Substitutions in a minibinder against a multi-ubiquitin domain-containing protein

The starting design is a helical minibinder of 86 residues, set against the loops of a multi-ubiquitin domain-containing protein from Actinomycetes. All structures and binding outcomes here come from computation, and none has been measured.

Target sequence, possibly one domain of the protein: MTAVSQELSKKKKDKEYKVVINGTETFLEHDRITYEELGELAFPGHDPAAMFTVTYRHADPSHGGKASGTLVAGESVKVKKKGTEFHVRLTTRS

Starting design: SEEEENERELEALLASMSESEKRATRAVAERRLAKLISEGADAESIMAYQASIYYLSGDAAAAKMLLKFIEPEDVLNVVKYIFENQ

The binder meets the target mainly through helices 3 and 5. From helix 3 and the loop before it, Asp42, Glu44, Ser45 and Tyr49 hydrogen bond to the target loop running from His58 to Ser68, while Asn77, Val78 and Tyr81 of helix 5 lie along the same loop. The binder's Glu44, Glu73 and Asp74 gather around target Lys80, and Glu2 of helix 1 pairs with target Lys82. Each mutant is made from, and compared with, the best design so far, called the incumbent.

Binder Ile53, in helix 3, has no lasting contact with the target. Is the I53T mutant expected to keep, gain or lose binding?

It is predicted to lose binding heavily, and no reliable bound arrangement emerges. Threonine is smaller and more polar than isoleucine, but the contacts do not explain the loss.

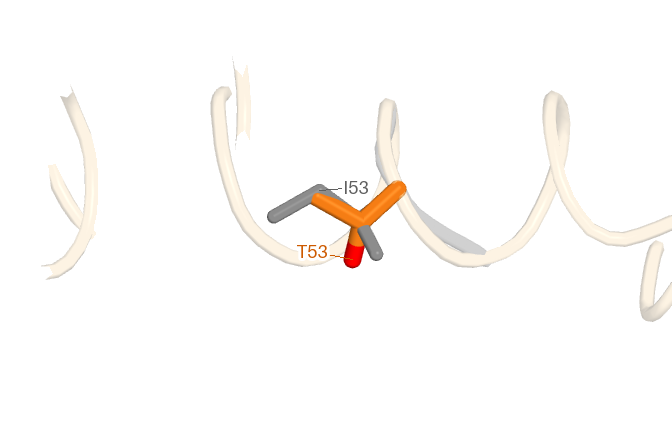
Close-up of I53T on the earlier design's pose, with the old side chain gray and the new one orange; target residues, blue when drawn, are too distant to appear. The close-ups each come from a single predicted structure, whose polar contacts are dashed; the text follows the consensus of the predictions, so the two can differ.

Binder Leu36, in helix 2, just brushes target Gly65 and Lys66. Could L36I give the binder a tighter hold?

No, the predicted hold is far looser, and the mutant cannot be placed on the target with confidence. Isoleucine branches closer to the backbone than leucine, which may disturb the helix or its packing.

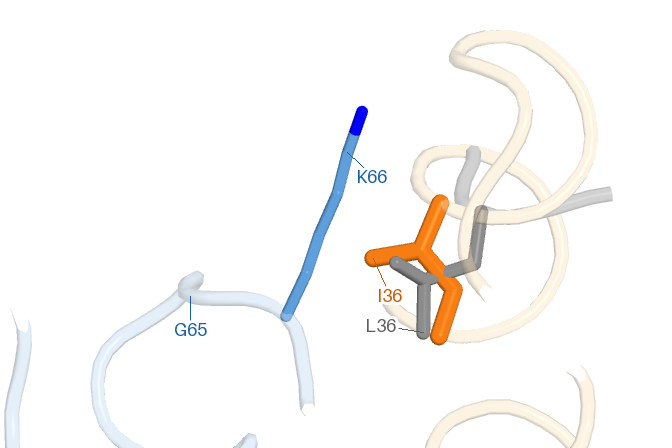
L36I laid onto the earlier design's pose, with target Gly65 and Lys66.

Binder Val78, in helix 5, rests against target Ser62. How does V78N change binding?

It sharply erodes predicted binding, leaving no dependable model of the complex. This spot probably suits a small nonpolar side chain better than an amide that needs hydrogen bond partners.

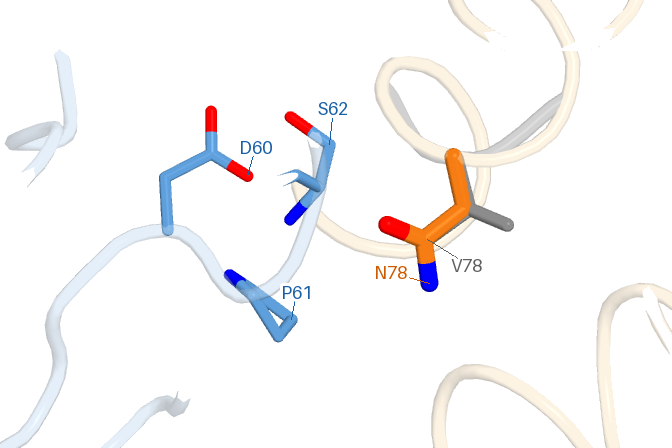
V78N laid onto the earlier design's pose, with target Asp60, Pro61 and Ser62.

Binder Glu73, in helix 5, lies against target Lys80. If the E73Q mutant were made, would it lose grip?

Yes, its grip is expected to loosen greatly, and its position on the target becomes uncertain. Glutamine keeps the length of glutamate without the charge, which suggests that negative charge matters beside the target's run of lysines.

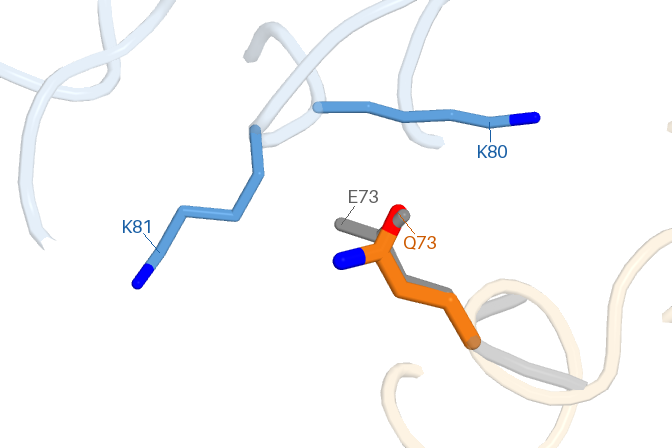
E73Q laid onto the earlier design's pose, with target Lys80 and Lys81.

Next along helix 5, binder Asp74 forms a salt bridge with target Lys80. Should D74E be expected to keep, gain or lose binding?

A large loss is predicted, with no convincing placement on the target. The charge is unchanged, so the extra methylene may carry the carboxylate past the point where it pairs well with the lysine.

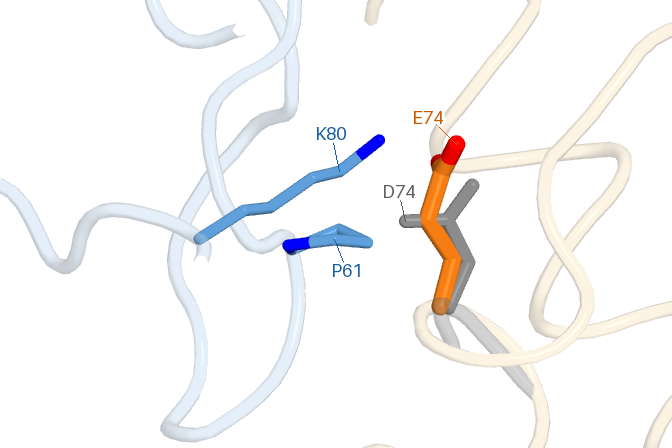
D74E laid onto the earlier design's pose, with target Pro61 and Lys80.

Binder Tyr81, late in helix 5, leans on target Ser62 and His63. Could Y81Q tighten the hold?

No, the computed hold is much looser, and no clear binding position remains. Glutamine can hydrogen bond, but it lacks the broad aromatic face that this part of the loop seems to favor.

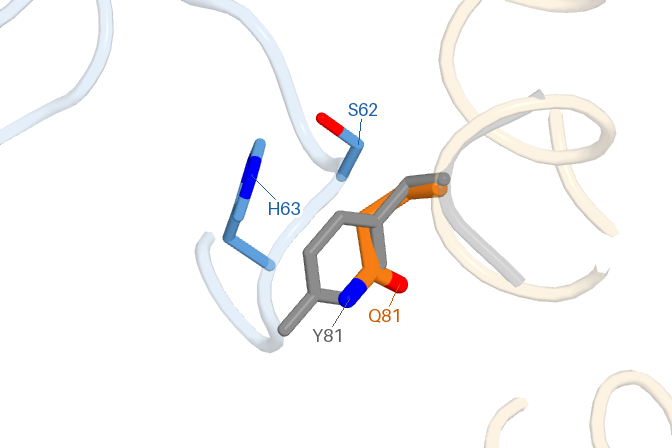
Y81Q laid onto the earlier design's pose, with target Ser62 and His63.

Binder Glu44, in helix 3, hydrogen bonds to target His58, touches Ala67 and forms a salt bridge with Lys80. What does E44L do to binding?

It severely erodes modelled binding, and the complex is no longer predicted reliably. The likely reason is that leucine can supply neither the hydrogen bond nor the salt bridge.

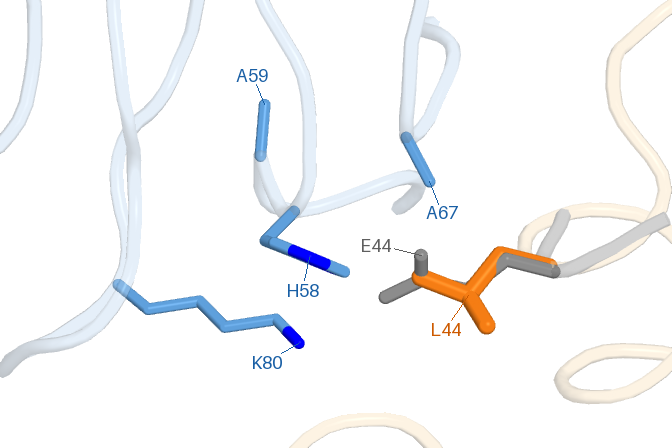
E44L laid onto the earlier design's pose, with target His58, Ala59, Ala67 and Lys80.

Binder Ala48, in helix 3, only grazes target Pro61. Would the A48S mutant lose grip?

Yes, its predicted grip loosens, though less drastically than in the preceding mutants. Ser48 grazes the same proline, so the contacts offer little explanation. A hydroxyl may be unwelcome beside the nonpolar ring, and serine also favors helices less than alanine does.

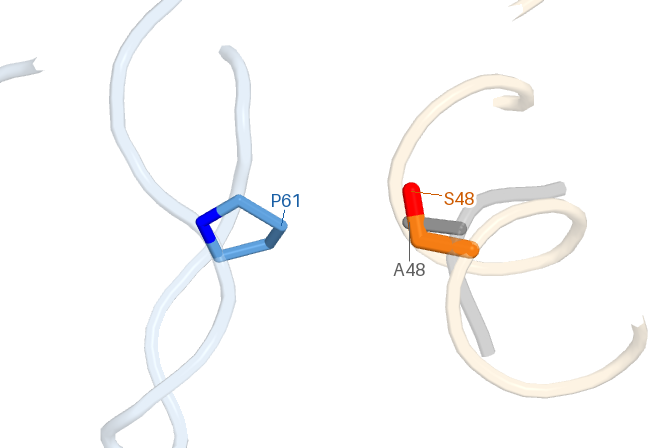
Close-up of A48S with target Pro61.

Binder Asn6, in helix 1, makes no persistent contact with the target. Is N6D likely to keep, gain or lose binding?

It is predicted to gain binding, and it replaces the starting design as the incumbent. Asp6 has no persistent target contact in this model either. Longer-range attraction between the added negative charge and the target's lysines is one possible reason for the gain.

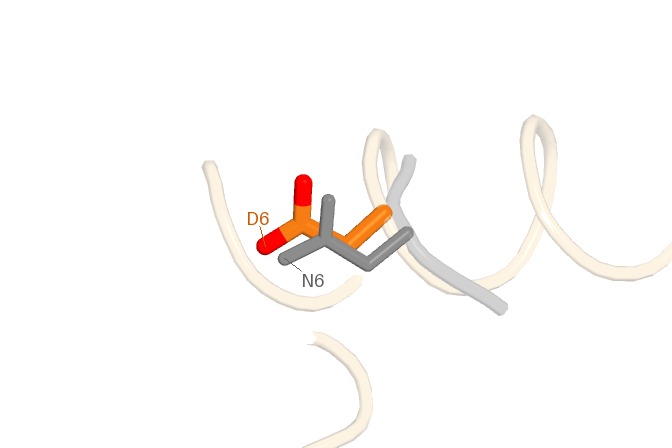
Close-up of N6D, with no target residue near enough to draw.

With N6D in place, binder Ile53 of helix 3 still has no regular partner on the target. Could I53T give this incumbent a tighter hold?

Yes, the predicted hold is tighter, and N6D/I53T becomes the incumbent. Thr53 finds no regular partner either, so its contacts explain neither this gain nor the earlier loss. The two I53T mutants differ only at position 6, which shows how a substitution's computed effect can depend on the rest of the sequence.

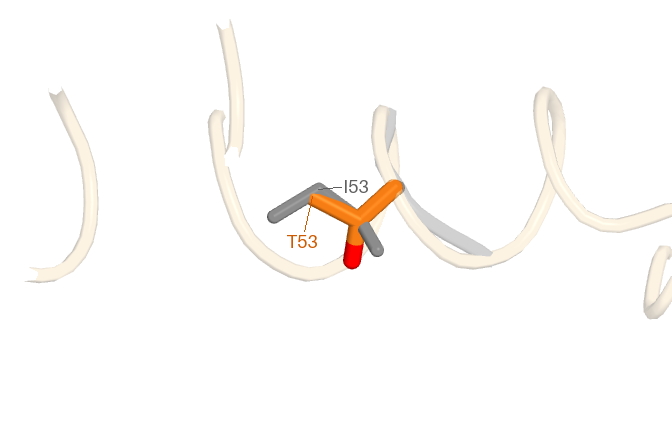
I53T with the old binder laid onto the new pose and no target residue near enough to draw.

Binder Ala41, in the loop before helix 3, lightly touches target Lys66. How does A41L change binding?

It erodes predicted binding badly. Leu41 keeps no steady contact with the target, although binder Asp42 gains a hydrogen bond to the backbone of target Ala67, and binder Tyr81 gains one to target His63. These changes do not account for the loss; perhaps the binder's loop accommodates a bulky side chain poorly.

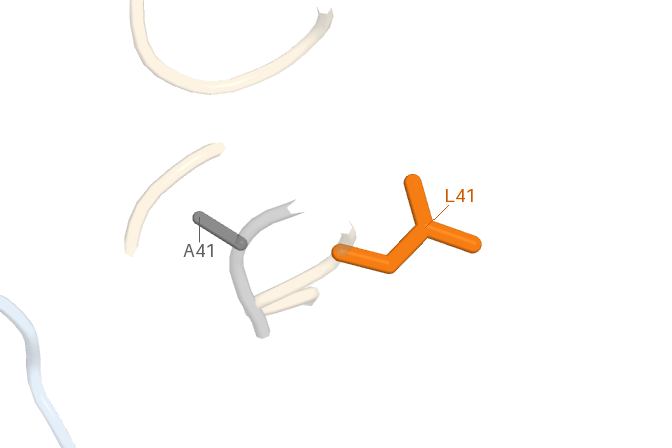
A41L with the old binder laid onto the new pose and no target residue near enough to draw.

Binder Glu44 still reaches from helix 3 to target His58, Ala67 and Lys80. If E44D were made, would the binder lose grip?

Yes, a far looser grip is predicted, with no trustworthy bound structure. Aspartate keeps the charge but is shorter. Together with E44L, this suggests that the position needs both a carboxylate and the reach to bring it to the target's histidine and lysine.

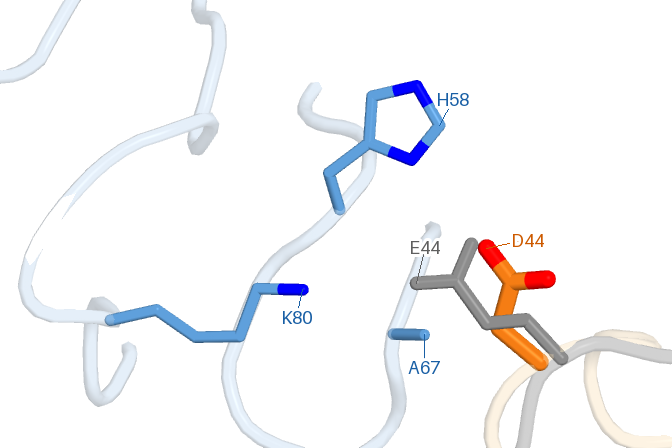
E44D laid onto the earlier design's pose, with target His58, Ala67 and Lys80.

In the incumbent, Glu73 of helix 5 lies along target Lys80 and Lys81 and hydrogen bonds to the latter's backbone. Is E73D expected to keep, gain or lose binding?

It is expected to lose a great deal. Asp73 scarcely reaches target Lys80, and a salt bridge that binder Asp6 makes with target Lys81 in the incumbent also disappears. Read alongside E73Q, the result implies that length and charge both count here.

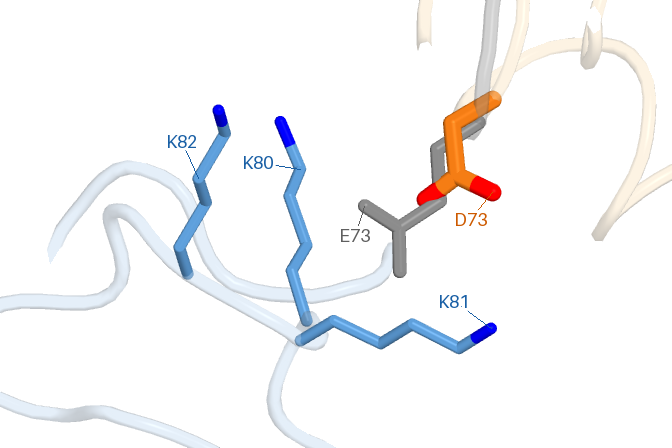
Close-up of E73D with target Lys80, Lys81 and Lys82.

Binder Lys68, in helix 4, has no sustained contact with the target. Could K68L strengthen the hold?

No, the predicted hold stays similar, and the substitution is not carried forward. Leu68 does not engage the target either, which probably explains why the change matters so little.

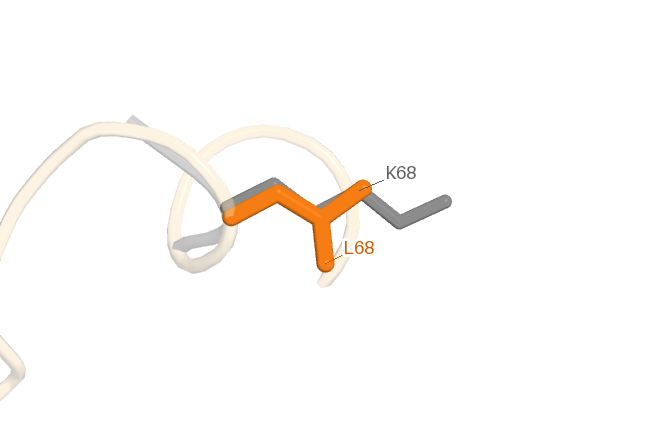
Close-up of K68L, with no target residue near enough to draw.

In the incumbent, Tyr81 of helix 5 rests on target His63 alone. What does Y81W do to binding?

It boosts predicted binding, making N6D/I53T/Y81W the incumbent. Trp81 covers both Ser62 and His63 of the target, and binder Asp74 and Val78 now press against target Pro61. The larger ring may seat helix 5 more fully on the loop, a reading that also fits the loss with glutamine.

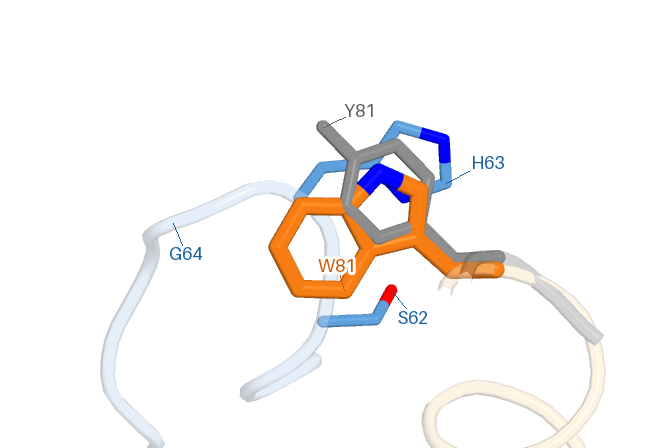
Close-up of Y81W with target Ser62, His63 and Gly64.

Binder Asp74 of helix 5 now touches target Pro61 as well as pairing with Lys80. Would the D74I mutant lose grip?

Yes, its computed grip loosens greatly, and where it sits becomes unclear. Isoleucine might suit a proline neighbor, but it cannot form the salt bridge. Since glutamate also fares poorly here, the position appears to need a short acidic side chain.

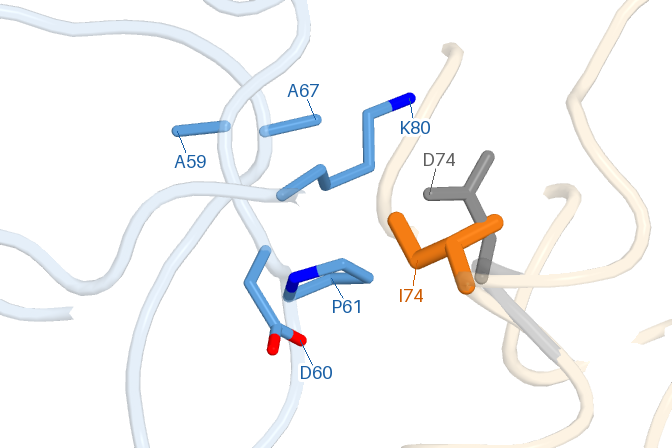
D74I laid onto the earlier design's pose, with target Ala59, Asp60, Pro61, Ala67 and Lys80.

The best design overall is N6D/I53T/Y81W. It is predicted to bind far better than the starting design, and its interface is modelled with confidence.

Final design: SEEEEDERELEALLASMSESEKRATRAVAERRLAKLISEGADAESIMAYQASTYYLSGDAAAAKMLLKFIEPEDVLNVVKWIFENQ

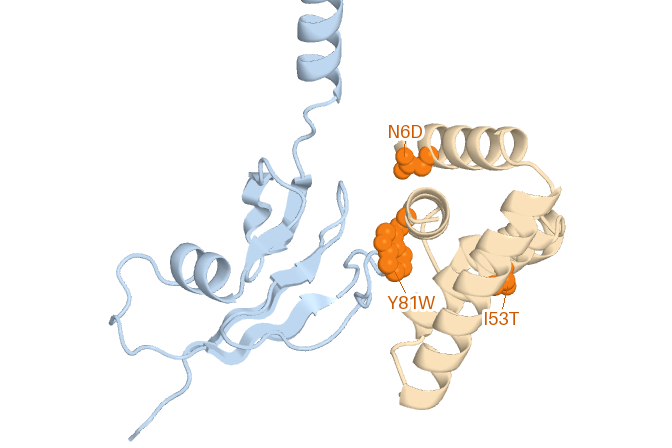
The whole final complex, with the target pale blue, the binder pale orange and the N6D/I53T/Y81W side chains as orange spheres.

What, then, does this target want from a binder?

The predictions favor acidic side chains of the proper length facing target Lys80, Lys81 and Lys82. On the binder, that means glutamate at 44 and 73 and aspartate at 74, where even swapping one acid for the other is costly. Aspartate is also favored at 6. In the final model it pairs with target Lys81, while binder Glu2 and Glu3 pair with target Lys82.

Along target Pro61, Ser62 and His63, the predictions favor close packing, with nonpolar valine at binder position 78, alanine over serine at 48, and a large aromatic ring at 81, where tryptophan is the best of those tried. Binder Arg32, Asp42, Ser45 and Tyr49 hydrogen bond to the target loop's backbone, and Asn77 to target Asp60, although no mutant tests these positions.

The predictions argue against neutralizing or resizing the acids around target Lys80, putting polar amides at binder positions 78 and 81, or assuming that marginal contacts such as binder Leu36 and Ala41 are free to change. They favor threonine at 53 only alongside Asp6, so a substitution is best judged in the sequence that will carry it.